Student: The surface this antibody Fv covers is a mostly helical, arginine-rich face of a putative pterin-4-alpha-carbinolamine dehydratase from Gammaproteobacteria, along with its N-terminal stretch.

The target is: MSLSERQCRPCEGGTERLPVERARKLLRQLEDWRMDADGLEIKRTFRIEGFSRVLDFINRLAWLSHRQGHHPDFRVFPGGCVVRYSTHAIGGLSENDFICAARLDRLARD

The starting binder is: VH: QVQLVQSGAEVKKPGASVKVSCKASGYNILDDAIVWVRQAPGQGLEWMGDLLPKFNLTFYSENFKGRVTMTRDTSTSTVYMELSSLRSEDTAVYYCARDVRRKMALSHWGQGTLVTVSS VL: DIQMTQSPSSLSASVGDRVTITCQASQTVNRDLSWYQQKPGKAPKLLIYYANRLQDGVPSRFSGSGSGQDYTLTISSLQPEDFATYYCLQTVENSMTFGQGTKLEIK

Predicted complex (target, then binder):
Amino acid sequence: MSLSERQCRPCEGGTERLPVERARKLLRQLEDWRMDADGLEIKRTFRIEGFSRVLDFINRLAWLSHRQGHHPDFRVFPGGCVVRYSTHAIGGLSENDFICAARLDRLARD
Amino acid sequence: QVQLVQSGAEVKKPGASVKVSCKASGYNILDDAIVWVRQAPGQGLEWMGDLLPKFNLTFYSENFKGRVTMTRDTSTSTVYMELSSLRSEDTAVYYCARDVRRKMALSHWGQGTLVTVSS
Amino acid sequence: DIQMTQSPSSLSASVGDRVTITCQASQTVNRDLSWYQQKPGKAPKLLIYYANRLQDGVPSRFSGSGSGQDYTLTISSLQPEDFATYYCLQTVENSMTFGQGTKLEIK
């Protein structure tokens, strides 16, 4: 089952950070996303022509985040948006970060 | 027990507006989206739009954009759909439905509100 | 928008039959596909969500399968109360799309 077909799960007590090697395997299923050196965060910059379309992207990101129960950090600028996924409750990466990244890539295509 | 209770049937003339209410009980309306769906007589289901009450964020079908407005009143756990510039082809049953987060499906439906547009 | 095409548009079947209804999407919908049953004068009722998960209170004779663009609702042994219209719905994007419906009639 591909990442984009999976659903985020609630982070219940006992959830652990992904080991770096596991996170790298998941990252290989994504294109344009980069992981930080410590394996604690993934990010992608979405370049979007037109500020109104950037705002539409943000609304769709909010929609996805709400439905999956998992939110990124992001920074908006006139030509796009930088999106960062991590799982704050565990101070690192979980499978949810990669699932949401894959689902967001789908929403960004057009 | 989750319930969505809609306002009663309405008869309208072309060019008027209608506002249908959907009162939610049995859950916190901030947790899930409310989706509006209509069905013309003898026809299939047509998505009109979503309201995410937590963010007061709406998405409208292009077929209704410019004529539809969806709002919420969190103090009464009620959402509203208003359709303006009514035409005879807007005659339909209008449903609200709860889009349950994590299921990504319309798990609970209102009973429907018949709106009849006739001259 | 993602187009959803159901097949067949209608069918006739007898009590006890196994019935299969398909739903084809114009793009992958990532298993964010649900099935609904609607009887005349009533609101739709959720049967299946996430392609193959049975909604609480729905009889186990209903099942769903599929992935990508192609999804199937199966009723393993048709009962008198199953004669209705069935709809699929994609919810993978914020613009949702129903299939056109499949009317299941008694033969």
């Amino acid at each position: 089952m591909s990442l984009s077909e999976r659903q985020c799960r609630p982070c219940e007590g006992g959830t652990e950070r992904l080991p770096v090697e596991r996170a790298r395997k998941l990252l290989r299923q994504l294109e344009d996303w980069r992981m930080d050196a410590d394996g604690l965060e993934i990010k992608r910059t979405f370049r979007i022509e037109g500020f109104s379309r950037v705002l539409d992207f943000i609304n769709r990101l909010a929609w996805l985040s709400h439905r999956q129960g998992h939110h990124p950090d992001f920074r908006v600028f006139p030509g796009g948006c930088v999106v960062r996924y991590s799982t704050h409750a565990i101070g690192g990466l979980s499978e949810n970060d990669f699932i949401c990244a894959a689902r967001l890539d789908r929403l960004a295509r057009d | 027990q989750v319930q969505l209770v809609q306002s009663g049937a309405e008869v309208k003339k072309p060019g008027a507006s209608v506002k249908v209410s959907c009162k939610a009980s049995g859950y916190n309306i901030l947790d899930d989206a409310i989706v509006w769906v209509r069905q013309a007589p003898g026809q299939g289901l047509e998505w009109m739009g979503d309201l995410l009450p937590k963010f007061n964020l709406t998405f409208y079908s292009e077929n209704f954009k410019g004529r539809v407005t969806m709002t919420r009143d969190t103090s009464t756990s009620t959402v509203y759909m208003e359709l303006s510039s009514l035409r005879s082809e807007d005659t339909a049953v209008y449903y609200c439905a709860r889009d349950v987060r994590r299921k990504m499906a319309l798990s609970h439906w209102g009973q429907g509100t018949l709106v009849t547009v006739s001259s | 928008d993602i187009q959803m095409t159901q097949s067949p548009s209608s069918l006739s079947a007898s009590v006890g039959d196994r019935v299969t209804i398909t739903c084809q999407a114009s793009q992958t919908v990532n298993r964010d596909l649900s099935w609904y049953q609607q009887k005349p004068g009533k609101a739709p009722k959720l049967l299946i969500y996430y392609a193959n998960r049975l909604q609480d209170g729905v009889p186990s004779r209903f099942s769903g399968s599929g992935s990508g663009q192609d999804y199937t609702l199966t009723i393993s042994s048709l009962q008198p109360e199953d004669f209705a219209t069935y709809y699929c719905l994609q919810t993978v994007e914020n613009s949702m799309t129903f299939g056109q419906g499949t009317k299941l009639e008694i033969k």

Tutor: Every structure and outcome here is a computational prediction, with no assay behind it. HC and LC mark the binder's heavy and light chains, each numbered sequentially, and unprefixed residues are the target's. The starting design is our first reference.

Student: Is the interaction likely to be reinforced by LC N30H/N94L?

Tutor: No, likely undermined. In CDR-L1, the histidine trades asparagine's contact with S4 for hydrogen bonds to E5 and R106, while the CDR-L3 leucine keeps touching W63. However, HC D31 and HC R102 lose hydrogen bonds, which may outweigh the gains.

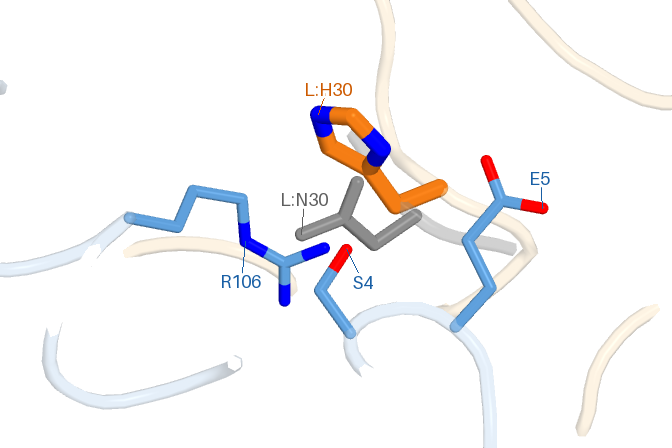
LC N30H beside S4, E5 and R106, with the old side chain gray, the new one orange and target residues blue. The close-ups each come from a single predicted structure, whose polar contacts are dashed; the description keeps to bonds found in a majority of the models.

Student: Is HC D50T with LC R31N an upgrade over the reference?

Tutor: Yes, a predicted upgrade, and it becomes the reference. The CDR-H2 aspartate only grazed W63, and threonine makes no lasting contact. The LC arginine lay against M1 and E5, which asparagine merely brushes. Contacts don't explain the gain, though shedding a charge near the interface may help.

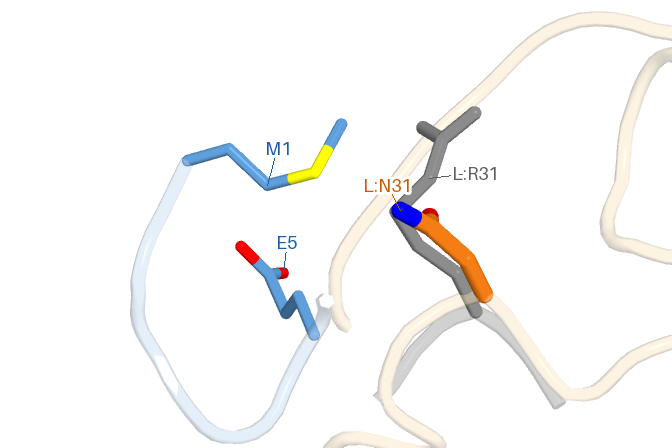
LC R31N with M1 and E5.

Student: Does HC L57D with LC N94Q make the association less stable?

Tutor: Yes, much less stable in the prediction. The CDR-H2 leucine rested on N59, and aspartate lets go. Glutamine keeps W63 but loses R60. Nearby, HC L52 and HC F55 lose W63 and H66 respectively, suggesting that a hydrophobic cluster along this helix has loosened.

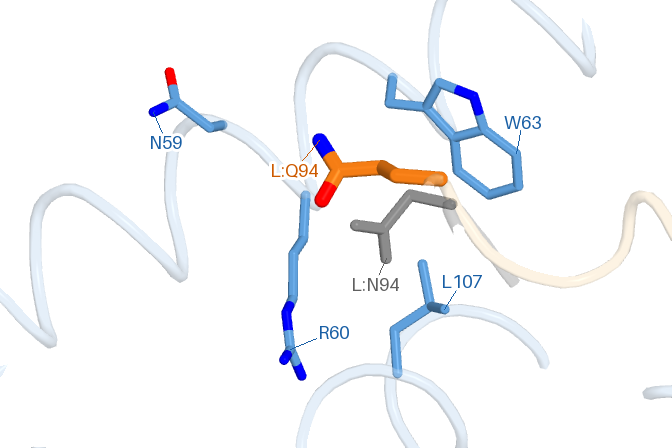
LC N94Q with N59, R60, W63 and L107.

Student: Tell me what HC L52I with LC E93D does to affinity.

Tutor: It leaves predicted affinity about unchanged, so the reference stays. Isoleucine covers W63 and H66 as leucine did. The shorter acid in CDR-L3 keeps the R106 salt bridge but no longer reaches L107. Both swaps preserve the chemistry.

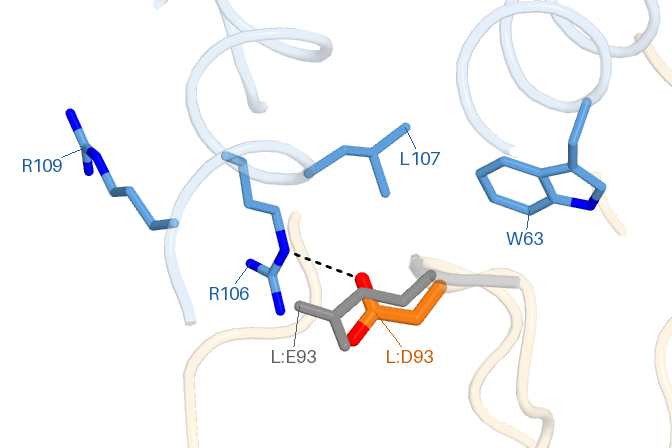
LC E93D with W63, R106, L107 and R109.

Student: Is LC N30D/N94A likely to reinforce the interaction?

Tutor: No, it likely undermines it. Aspartate gains a salt bridge to R106 but gives up asparagine's hydrogen bond to the S4 backbone, perhaps because it has no donor group. Alanine retains W63 and loses R60. Either loss could matter.

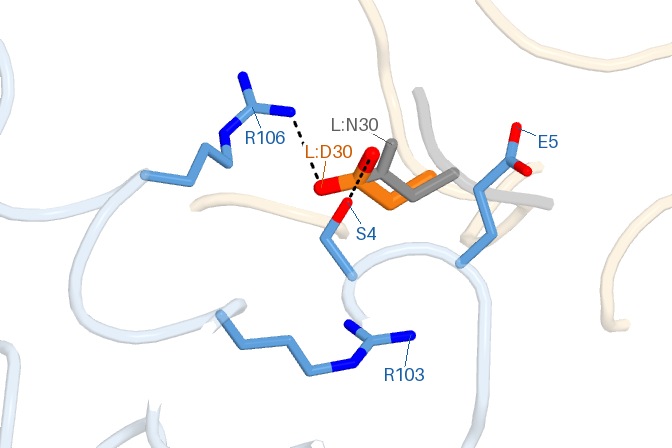
LC N30D with S4, E5, R103 and R106.

Student: Would LC D32G/Y50F be an upgrade?

Tutor: No, a large predicted downgrade. Glycine removes the CDR-L1 salt bridge to R103. In CDR-L2, tyrosine hydrogen-bonded to the E5 backbone and leaned on Q7, whereas phenylalanine, lacking the hydroxyl, holds neither. The binder settles into a different position, plausibly because two anchors go together.

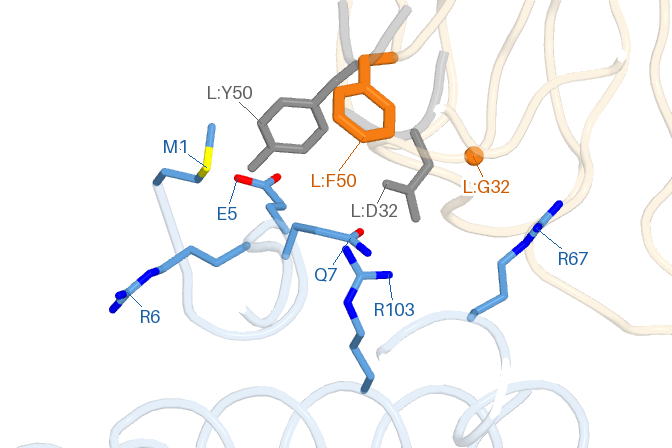
LC Y50F and LC D32G with M1, E5, R6, Q7, R67 and R103.

Student: Does HC F55Y with LC V92L destabilize the association?

Tutor: Yes, it is modelled as less stable. The CDR-H2 tyrosine keeps H66, adds A62 and hydrogen-bonds to H71. Leucine meets R106 as valine did. But LC T28 loses a hydrogen bond to R106, and CDR-L3 loses L107 and R60, so the extra bulk may disturb neighbors.

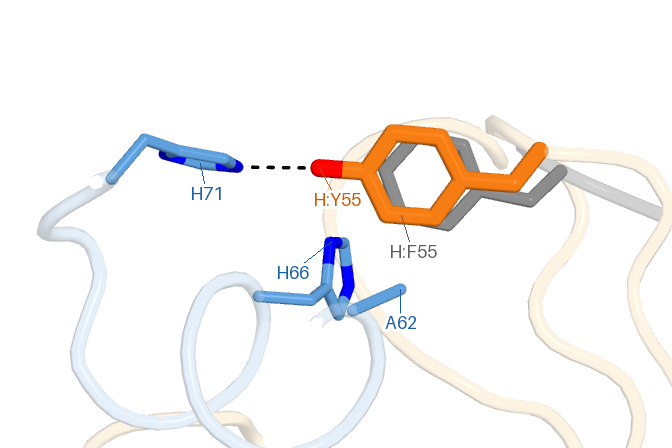
HC F55Y with A62, H66 and H71.

Student: What does LC T28N/D32Y do to affinity?

Tutor: It lowers predicted affinity. The CDR-L1 threonine held R106 through backbone and side chain, and asparagine here holds nothing. Tyrosine abandons the R103 salt bridge to lie against R67. The binder moves, with HC F55 and HC L57 losing their contacts.

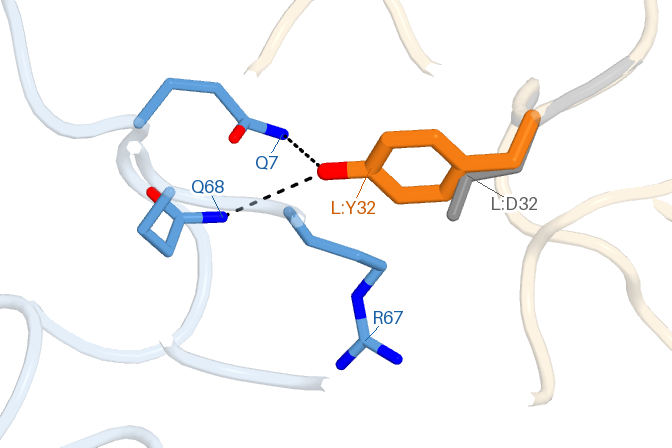
LC D32Y with Q7, R67 and Q68, the old binder laid onto the new pose.

Student: Is HC R101Y with LC D32N likely to strengthen the interaction?

Tutor: No, it likely weakens it severely. The CDR-H3 arginine lay along H66 and R67, and the aspartate paired with R103. The variant cannot be placed reliably, so its contacts are unknown. Losing the acid is a plausible cause, but the tyrosine could contribute.

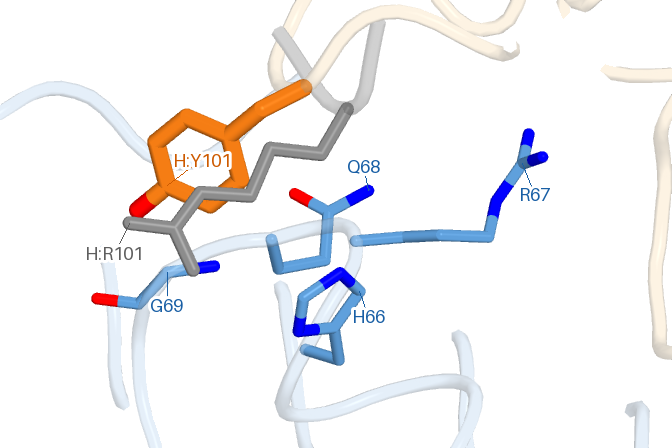
HC R101Y with H66, R67, Q68 and G69, the variant laid onto the earlier design's pose.

Student: Is LC T28N/R53K an upgrade?

Tutor: No, a predicted sideways move, and we keep the reference. Asparagine retains the backbone hydrogen bond to R106 and loses only the side-chain one. Neither residue at LC 53, in CDR-L2, engages the target. This suggests that LC D32Y drove the earlier decline with LC T28N.

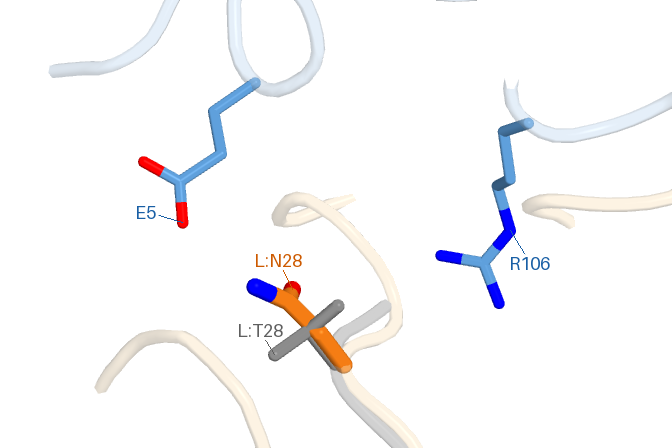
LC T28N with E5 and R106.

Student: Does LC E93N/N94T make the association less stable?

Tutor: No, it is predicted to become more stable, and this is the new reference. LC 93 gives up its R106 salt bridge and only skims W63 and L107. Threonine touches R60 and W63 as asparagine did. Its methyl group might suit the tryptophan, but the contacts don't explain the improvement.

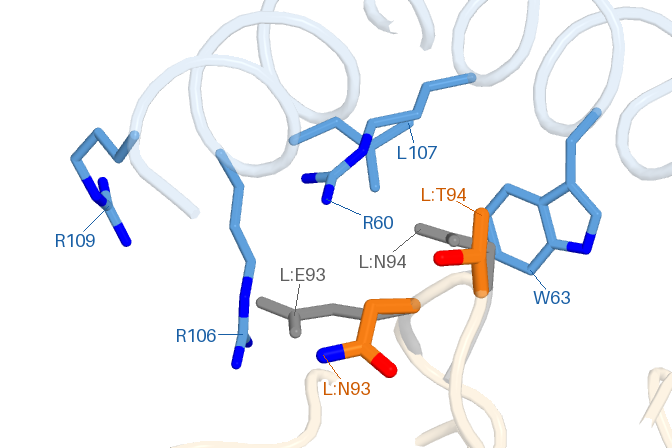
LC E93N and LC N94T with R60, W63, R106, L107 and R109.

Student: Tell me how HC F59Y with LC N30F affects affinity.

Tutor: It lowers predicted affinity sharply. The CDR-H2 tyrosine keeps N59 and W63, adding a hydrogen bond to the N59 backbone. Phenylalanine touches S4, E5 and R106 but cannot make asparagine's hydrogen bonds to S4 and R106. LC T28 also loses its backbone bond to R106, so I suspect the damage lies in CDR-L1.

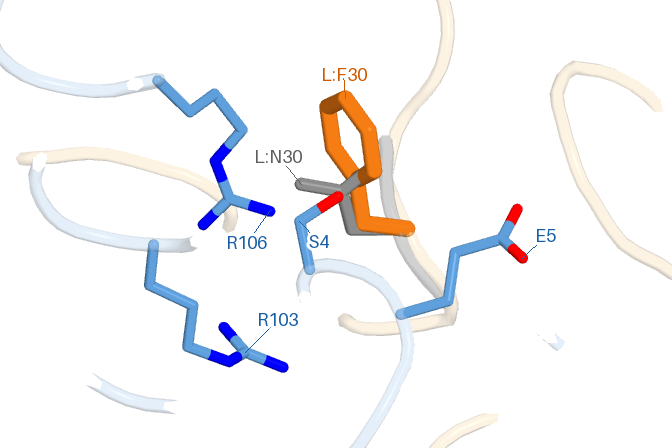
LC N30F with S4, E5, R103 and R106.

Student: Is HC M104L with LC V29D likely to reinforce the interaction?

Tutor: No, it likely undermines it badly. Methionine in CDR-H3 spanned Q7, R67 and Q68, while branched leucine reaches only R67. Valine hardly met R106, and aspartate hardly meets it or E5. The charge may distort CDR-L1, since LC T28 and LC N30 both lose contacts.

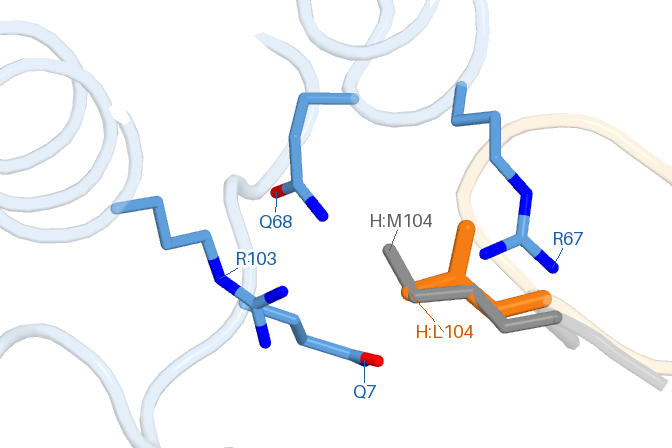
HC M104L with Q7, R67, Q68 and R103.

Student: Is LC T28V/T94N an upgrade?

Tutor: No, a predicted downgrade. Valine keeps only the backbone bond to R106. Asparagine still touches R60 and W63 and adds a hydrogen bond to R60, but LC T91 loses one to R67. Since LC T28N seemed tolerated, this hints that threonine is preferable at LC 94, without isolating it.

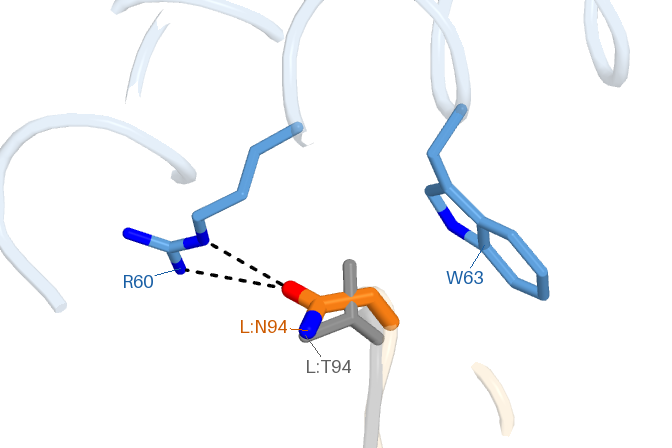
LC T94N with R60 and W63.

Student: Does HC L52F with LC N30D make the association less stable?

Tutor: Yes, far less stable by prediction. Phenylalanine touches W63 and H66 as leucine did, though it may crowd them. Aspartate hydrogen-bonds to S4 and forms a salt bridge with R106, but sits close to the negative E5. Repulsion could cancel that benefit.

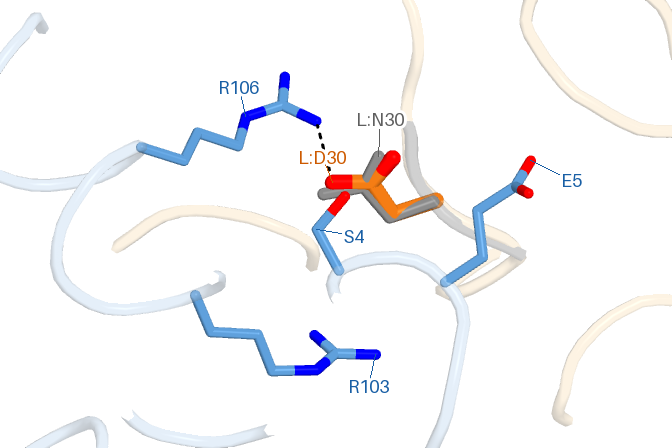
LC N30D with S4, E5, R103 and R106.

Student: Which design comes out best overall?

Tutor: The one carrying HC D50T and LC R31N/E93N/N94T. Its predicted binding is far better than the start's, with a confidently modelled interface.

Its sequence is: VH: QVQLVQSGAEVKKPGASVKVSCKASGYNILDDAIVWVRQAPGQGLEWMGTLLPKFNLTFYSENFKGRVTMTRDTSTSTVYMELSSLRSEDTAVYYCARDVRRKMALSHWGQGTLVTVSS VL: DIQMTQSPSSLSASVGDRVTITCQASQTVNNDLSWYQQKPGKAPKLLIYYANRLQDGVPSRFSGSGSGQDYTLTISSLQPEDFATYYCLQTVNTSMTFGQGTKLEIK

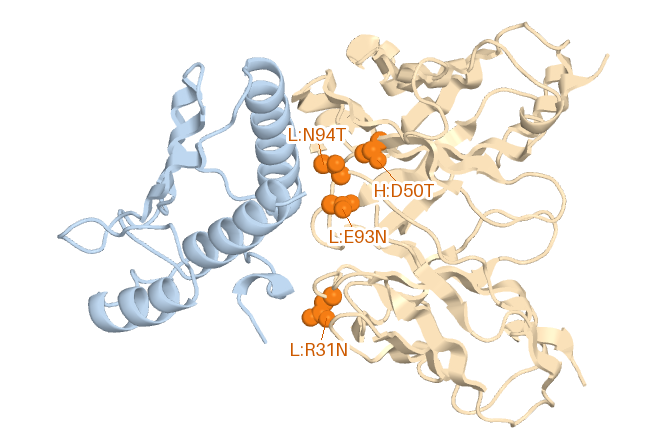
The final complex, with the target pale blue, the binder pale orange and side chains that differ from the start as orange spheres.

Student: So what does this target want from a binder?

Tutor: The predictions favor hydrophobic side chains at HC 52, 55, 57 and 59 along the helix bearing N59, W63 and H66, with leucine or isoleucine at HC 52. Around R67, the favored design keeps the HC D99 salt bridge, HC R101 and flexible HC M104.

On the light chain, the predictions favor an acid at LC 32 for R103, tyrosine at LC 50 for the E5 backbone, and neutral asparagine at LC 30 between S4, E5 and R106. Small, uncharged polar residues appear to suit HC 50 and LC 31, 93 and 94, especially threonine at LC 94 against R60 and W63.

They disfavor variants that replace LC N30 or LC D32, add acids at LC 29 or HC 57, or enlarge the CDR-H2 side chains, although paired swaps leave individual blame uncertain. Even on this arginine-rich face, an extra salt bridge does not ensure better predicted binding.